# Mutating a helical minibinder against a Shewanella DUF3015 protein

A phenylalanine juts from one helix of this site, offering a flat, greasy ring to a partner. The target is a DUF3015 domain-containing protein from Shewanella, possibly just one domain of it, and the binder is a 79-residue minibinder. All structures and binding outcomes here are computed predictions, not laboratory measurements.

Target sequence: MKHKLWLFGLFSLLIMGKLSAAPQELECVNYFSKLEKPTAQSQFETYTKVGECLKYLPTNRVLLKNIINTYKLIFQVNPSHYHLESFMPFYIENQLIVDEAVRDVVLDEAERQEFFLRLTTAKREFIEGNG

Starting binder: SKLKKLIEEVEKEIFHTKKAIKKTKVRIEEAKEAVAESGSEEDKAMLAALQKLLVQLKAYKKTLEKLLMKLEAEYAAAQ

Predicted structure:
């Protein structure tokens, strides 16, 4: 009873989800493709959007690079790693892919090393907070 | 309200920035000990990076405090 009713409800939701999935994924890509530097005030909407769009990773590599570029811009305003916490499960599981994207997007070596320091610091904090 | 939610987000960011400042100070002391033990250029570079981060975090906290004051004044004016 529960499994049969759940499957019917799930099937309906999956059909409706598929009809809207490509627009939502494209909306994520387009949202982050804008290269405006966030302010101390505007950054909070950006973090919410990153969280909403993580489900399309790692498959969507354009989105990944756009998000990395967005973090590059955010790090000029926000030196904290707190907002990276929601990204850490993805980073830990996909570190090689993310590190490649960082090298592709953050071309200046000094800036890239600082970027990696923020990722590894956030990873350390995430592991310690869950340990 | 949208403004009130933003004030709460800024307050939360200040709280976490203070926490990051505390943790970075601890990491700096650990890095100083590592430099004293090894003398390596790698350890010296880590110490320098952490010291730069601390300066950046303190400046960010001041930026957020100024933003919070501005938002609170806007909120009070809308009452």

Initially, binder helix 1 runs past that ring, target Phe44, toward target Tyr82 and Thr121, while helix 2 crosses the target loop around Pro79. Each design is built on and compared with the working design, the best one up to that point.

## p.Glu30Met

With p.Glu30Met in helix 1, no real change in binding is expected. Neither glutamate nor methionine keeps hold of the target, so the extra hydrophobic surface apparently has nothing to cover. Glu30 stays.

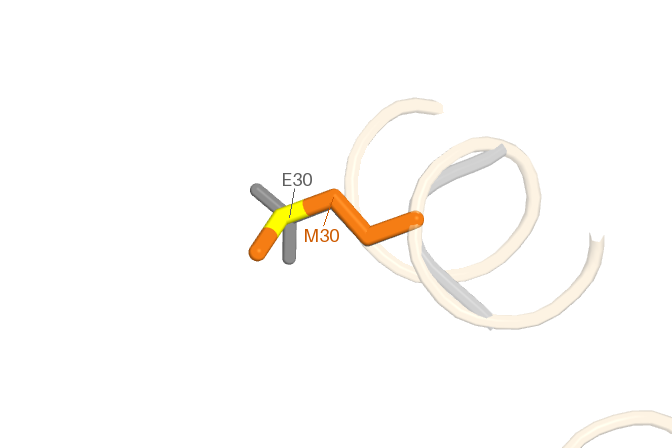
The p.Glu30Met site with the old binder overlaid on the new pose, old side chain gray and new orange; target residues, blue in close-ups, are too distant to appear. Only one of the repeated predictions is pictured each time, with dashes for its possible hydrogen bonds; the text goes by what most predictions agree on, which may be fewer bonds.

## p.Lys12Arg and p.Arg27His

The helix 1 pair p.Lys12Arg and p.Arg27His also leaves predicted binding about level. Binder position 12 loses its faint contact with target Tyr82. His27 drops the arginine's hydrogen bond to target Thr121 but also removes a positive charge near target Arg124, so loss and relief may cancel. Neither is kept.

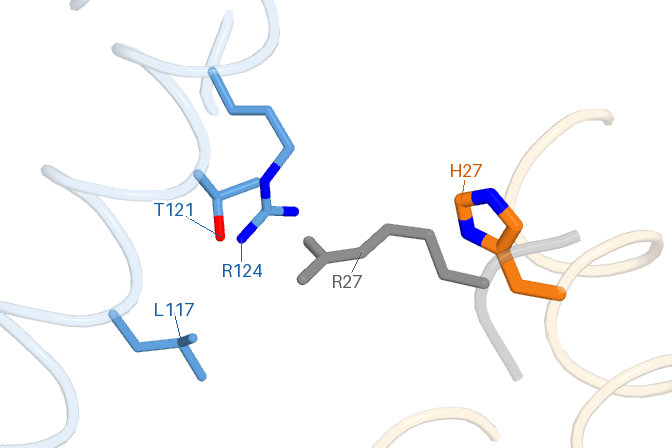
The p.Arg27His mutation beside target Leu117, Thr121 and Arg124.

## p.Glu9Met and p.Lys23Arg

Combining p.Glu9Met and p.Lys23Arg in helix 1 is expected to make a stronger binder. Met9 lies against target Phe44 as glutamate did, but offers the ring a nonpolar partner. Where Lys23 only grazed target Glu125, the longer arginine forms a salt bridge with it and hydrogen-bonds to the backbone of target Asn130. Binder Glu13 also gains a hydrogen bond to target Tyr47. Either mutation could be responsible, and both enter the working design.

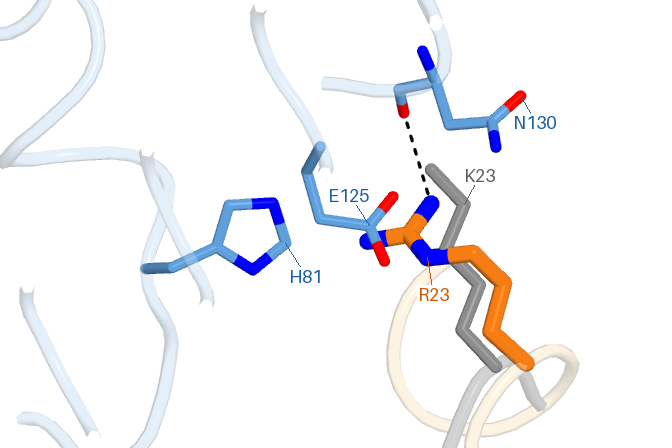
The p.Lys23Arg mutation with target His81, Glu125 and Asn130.

## p.His16Gly and p.Arg27Met

A weaker binder is expected from p.His16Gly with p.Arg27Met, both in helix 1. His16 rested against target Tyr82, which glycine hardly reaches. Met27 removes the like charge near target Arg124 but finds no partner. Lost ring coverage and glycine's poor helix propensity are plausible causes, though the mutations are not separated. Both are dropped.

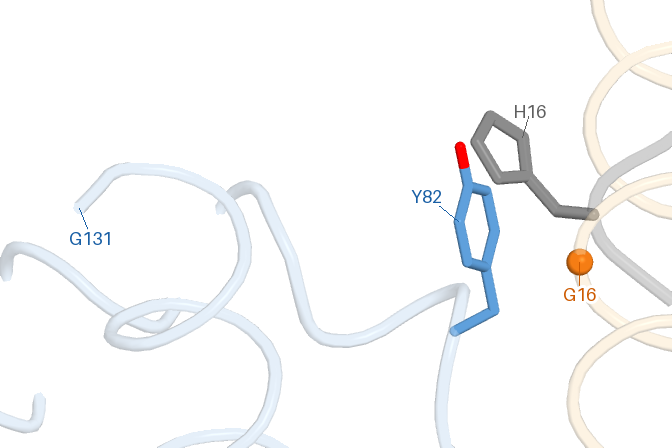
The p.His16Gly mutation near target Tyr82 and Gly131.

## p.Val10Ala

On its own, p.Val10Ala in helix 1 is expected to strengthen binding. Alanine still touches target Phe44, as valine did. Around it, binder Leu67 gains contact with that ring and target Ala40, while binder Leu6 and Leu64 leave the ring. The smaller, helix-friendly residue may let the phenylalanine settle more comfortably. Ala10 is carried forward.

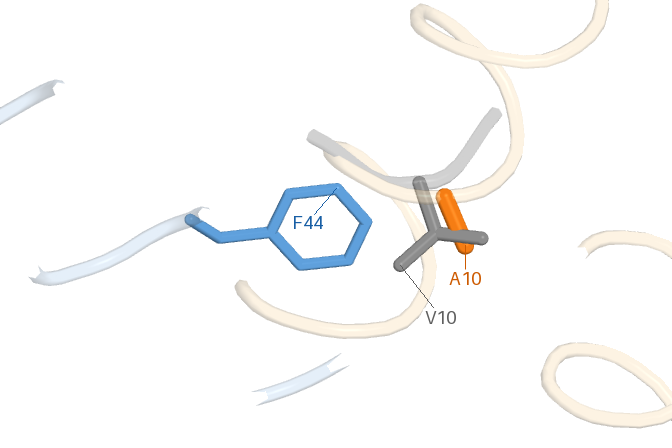
The p.Val10Ala mutation next to target Phe44.

## p.Gln56Met and p.Leu64Tyr

The design with p.Gln56Met and p.Leu64Tyr in helix 2 is expected to be a much weaker binder. Previously, Gln56 leaned on target Pro79 and Leu64 skimmed target Phe44. The new complex has no reliable modelled arrangement, so its contacts cannot explain the result. Crowding by tyrosine near the phenylalanine is only a guess. The pair is discarded.

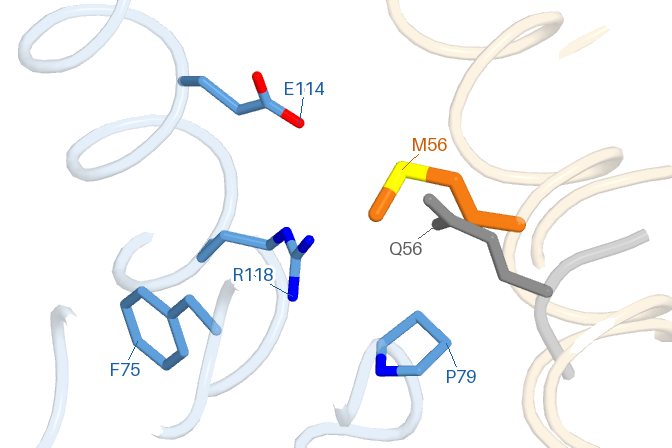
The p.Gln56Met mutation with target Phe75, Pro79, Glu114 and Arg118.

## p.Arg27Asn and p.Ala49Tyr

Putting p.Arg27Asn in helix 1 and p.Ala49Tyr in helix 2 yields what is expected to be a stronger binder. Arg27 had bridged to target Glu125 while sitting against positively charged target Arg124. Neutral asparagine hydrogen-bonds to the glutamate without that repulsion.

Ala49 made no lasting contact, whereas tyrosine spreads across target Glu114, Leu117 and Arg118 and hydrogen-bonds to target His81. A ring with a polar tip suits this mix of hydrocarbon and polar groups. Binder Lys52 also forms a salt bridge with target Glu114. The credit cannot be divided, and both mutations join the working design.

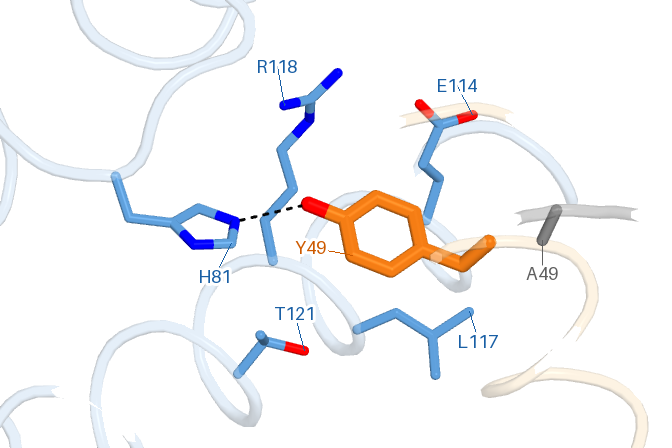
The p.Ala49Tyr mutation among target His81, Glu114, Leu117, Arg118 and Thr121.

## p.Leu6Asn and p.Tyr60Ser

With p.Leu6Asn in helix 1 and p.Tyr60Ser in helix 2, the binder is expected to be weaker. Leu6 sat against target Gln41, which asparagine merely brushes. Tyr60 covered target Asn78 and Pro79 and hydrogen-bonded to target Gln43 and Asn78. Serine keeps only the proline contact, presumably because its hydroxyl lacks the reach. Either loss could matter, and neither mutation is retained.

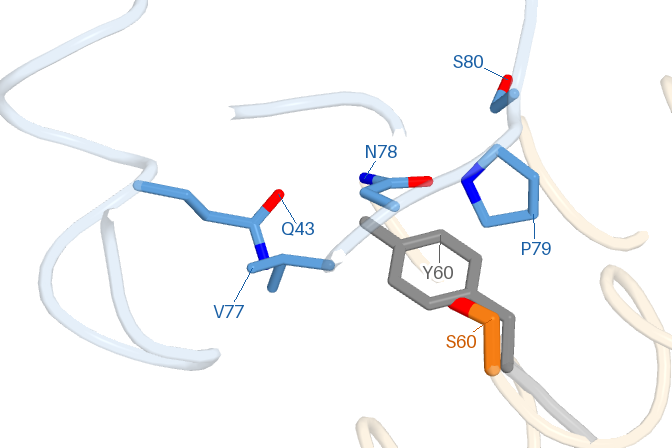
The p.Tyr60Ser mutation with target Gln43 and the loop from Val77 to Ser80.

## p.Lys12Arg and p.Gln56Met

Pairing p.Lys12Arg in helix 1 with p.Gln56Met in helix 2 is expected to give an equally strong binder. Arg12 keeps lysine's contact with target Tyr82 and adds a hydrogen bond, while Met56 replaces glutamine against target Pro79. Methionine is tolerated here, which casts suspicion on Tyr64 in the earlier pair, although the background differs. The working design is unchanged.

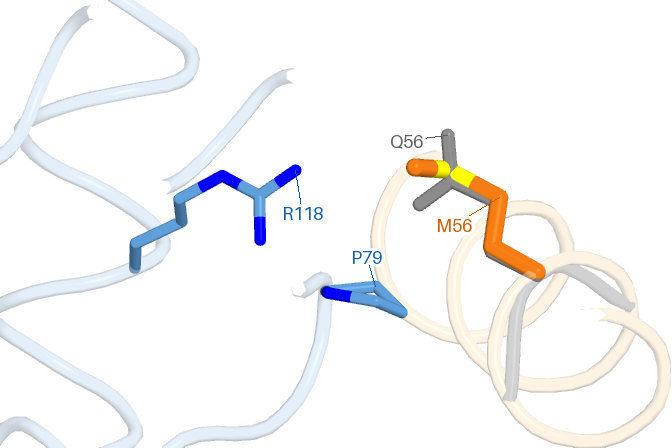
The p.Gln56Met mutation beside target Pro79 and Arg118.

## p.Lys12Asn and p.Tyr49Glu

Predicted binding weakens with p.Lys12Asn in helix 1 and p.Tyr49Glu in helix 2. Asn12 still lies against target Tyr82 and gains a hydrogen bond to it. Glu49, however, gives up the tyrosine's broad footprint and its bond to target His81, and brings negative charge close to target Glu114. That makes position 49 the likelier cause. Both are set aside.

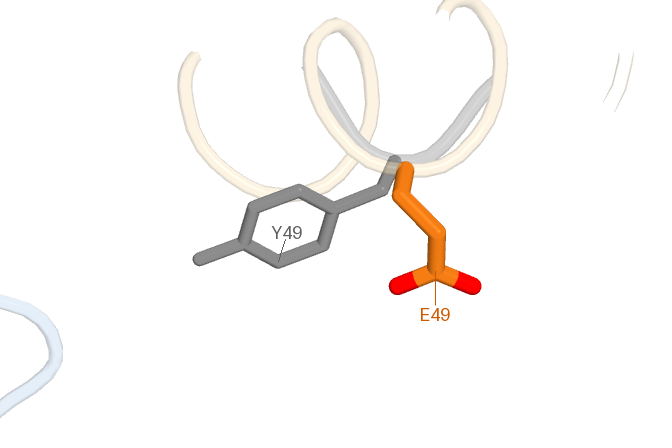
The p.Tyr49Glu site with the old binder overlaid on the new pose and no target residue near enough to show.

## p.Glu13Asp and p.Ala45Gly

A far weaker binder is expected when p.Glu13Asp in helix 1 accompanies p.Ala45Gly in helix 2. Glu13 touched target Phe44 and Tyr47 and hydrogen-bonded to Tyr47 and Asn78. The shorter aspartate keeps Phe44 and Asn78 but trades Tyr47 for target Ser80 and Tyr82, suggesting that charge cannot substitute for reach. Gly45 loses alanine's light touch on target Gln113 and Leu117 and may loosen the helix, as neighbouring binder Met46 lets go too. Neither is kept.

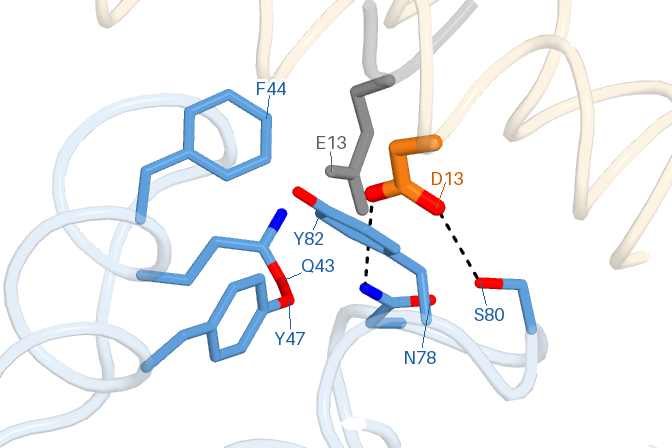
The p.Glu13Asp mutation among target Phe44, Tyr47, Asn78, Ser80 and Tyr82.

## p.Leu57Met

The single helix 2 mutation p.Leu57Met is expected to produce a weaker binder. Both side chains meet target Pro79 and Ser80, and although binder Met46 slips off target Thr120, the contacts offer no clear explanation. Branched leucine may simply fit the loop better than flexible methionine. Leu57 remains.

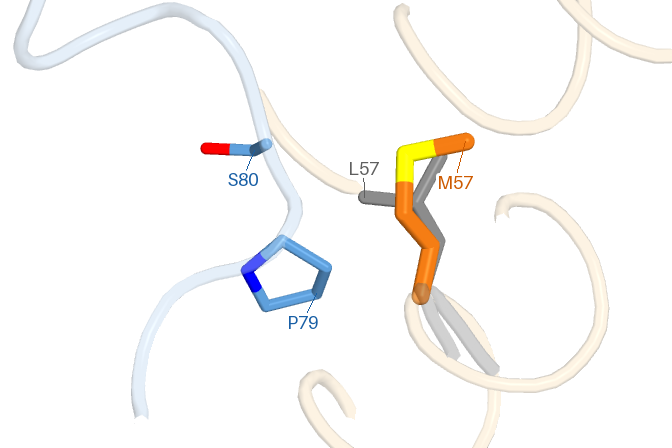
The p.Leu57Met mutation against target Pro79 and Ser80.

## p.His16Ile and p.Asn27Leu

With p.His16Ile and p.Asn27Leu in helix 1, the binder is expected to be neither stronger nor weaker. Isoleucine takes over histidine's contact with target Tyr82, and leucine rests against target Glu125 instead of hydrogen-bonding to it. This suggests that position 16 needs some bulk more than a particular ring, and that the Asn27 bond is dispensable. The pair is not adopted.

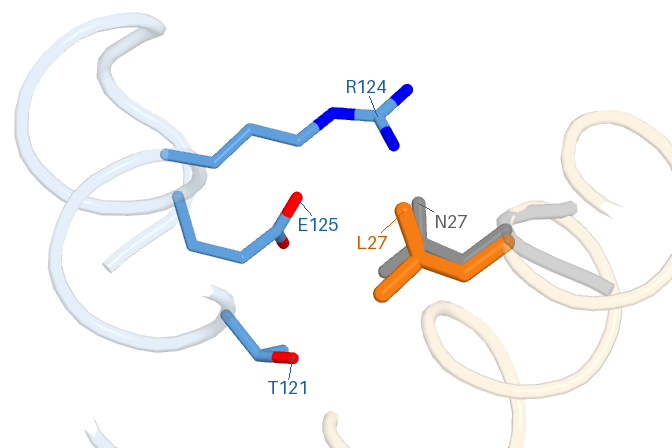
The p.Asn27Leu mutation near target Thr121, Arg124 and Glu125.

## p.Leu53Pro

Introducing p.Leu53Pro into helix 2 is expected to weaken the binder. Leucine's contact with target Pro79 disappears, and binder Met46 leaves target Leu117. Proline cannot donate a backbone hydrogen bond, so helix distortion may compound the lost packing. Leu53 is retained.

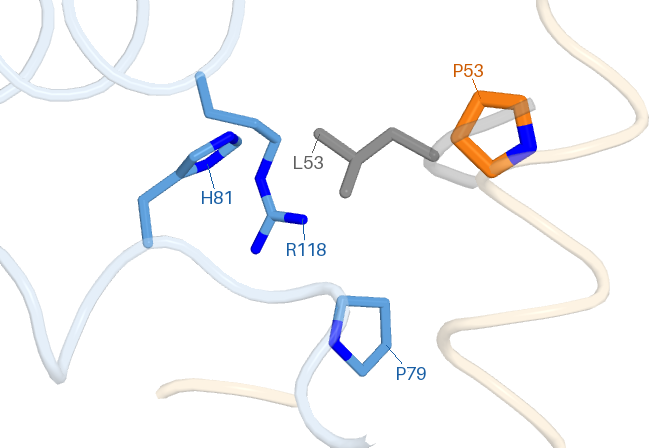
The p.Leu53Pro mutation with target Pro79, His81 and Arg118.

## p.Ala45Ile

Little difference in binding is expected from p.Ala45Ile in helix 2. Isoleucine sits firmly against target Gln113 and Leu117, which alanine only skimmed. Meanwhile, binder Met46 loses target Thr120 and binder Asn27 loses its bond to target Glu125, perhaps offsetting the gain. The working design keeps Ala45.

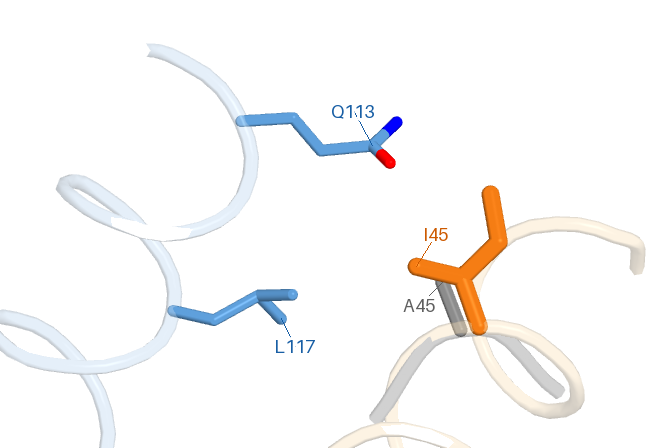
The p.Ala45Ile mutation beside target Gln113 and Leu117.

## p.Arg23Lys

Reverting through p.Arg23Lys in helix 1 is expected to give a comparable binder. Lysine still lies along target Glu125 but moves the salt bridge to target Glu128. Either positive residue seems to suit this acidic patch, hinting that Met9 drove the earlier joint gain, though the background has since changed. Arg23 stays.

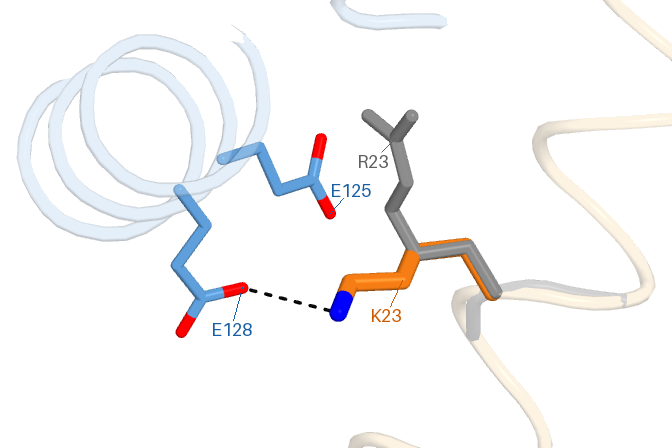
The p.Arg23Lys mutation with target Glu125 and Glu128.

## p.Glu13Asn and p.Leu57Ala

Together, p.Glu13Asn in helix 1 and p.Leu57Ala in helix 2 are expected to make a much weaker binder. Asn13 touches target Phe44 and Tyr82 but lacks glutamate's hydrogen bonds to target Tyr47 and Asn78. Ala57 keeps target Pro79 and loses Ser80. The binder shifts position, possibly because both sides of its grip on the loop have shrunk. Both mutations are dropped.

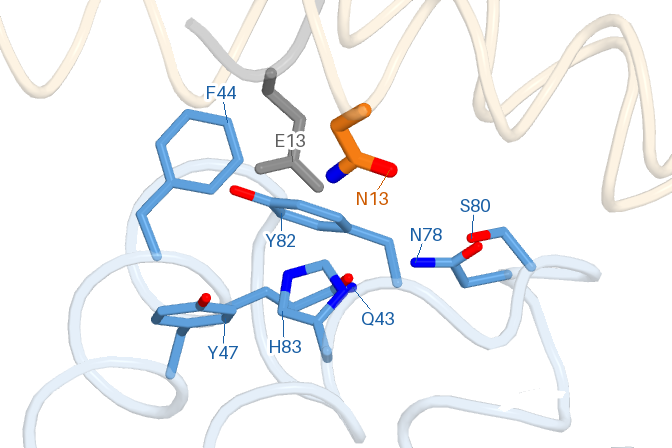
The p.Glu13Asn mutation among target Phe44, Tyr47, Asn78 and Tyr82.

## p.Glu13Thr and p.Ala45Val

The combination of p.Glu13Thr in helix 1 and p.Ala45Val in helix 2 is expected to bind far more weakly. Threonine loses glutamate's hydrogen bonds and only grazes target Ala40, Phe44 and Asn78, while Val45 firms up alanine's contact with target Leu117. Since the larger isoleucine was tolerated at 45, losing Glu13 is the probable cause. Neither is carried forward.

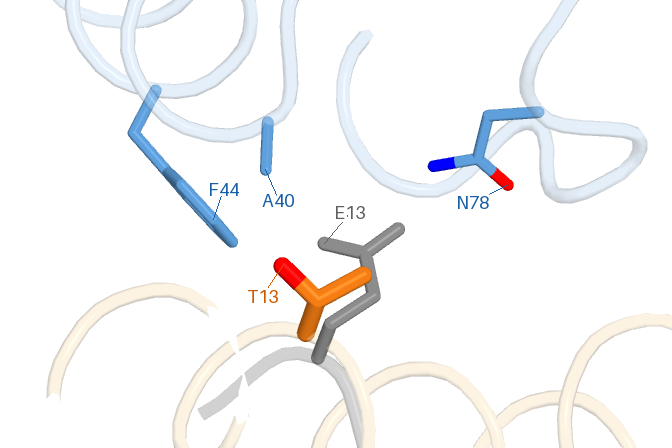
The p.Glu13Thr mutation with target Ala40, Phe44 and Asn78, the old binder overlaid on the new pose.

## The resulting design

The best design overall carries p.Glu9Met, p.Val10Ala, p.Lys23Arg, p.Arg27Asn and p.Ala49Tyr. It is expected to be a much stronger binder than the start, and its interface is modelled with confidence.

Final binder: SKLKKLIEMAEKEIFHTKKAIKRTKVNIEEAKEAVAESGSEEDKAMLAYLQKLLVQLKAYKKTLEKLLMKLEAEYAAAQ

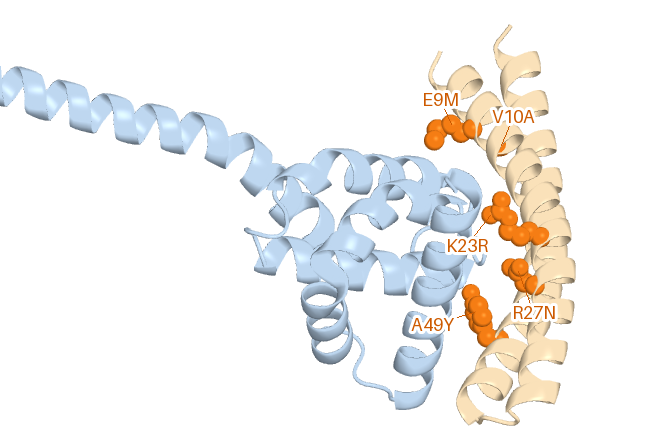
The whole final complex, target pale blue and binder pale orange, with side chains that differ from the start as orange spheres.

## What this target wants from a binder

Around target Phe44, the predictions favor nonpolar side chains of the right size: binder Met9, a small Ala10 and Leu67, with Leu6 against neighbouring target Gln41. They also favor glutamate at binder position 13, long enough to bond with target Tyr47 and Asn78. Every replacement there was predicted to bind much more weakly, though each came with a second mutation.

At the target's Pro79 loop, the preferred binder residues are leucines at 53 and 57 and a tyrosine at 60 that both covers the loop and hydrogen-bonds. Target Tyr82 appears to want some bulk at binder position 16. The patch around target His81, Leu117 and Arg118 suits tyrosine at binder position 49, flanked by Met46 and Lys52. Near target Glu125, a positive residue at binder position 23 and a neutral one at 27 fit well.

The predictions argue against proline at 53 and methionine at 57. Less directly, they discourage glycine in the contacting helices, shorter side chains at 13 or 60, tyrosine at 64, and an acid at 49 facing target Glu114. Added hydrophobic bulk at 30 or 45 brings no predicted benefit.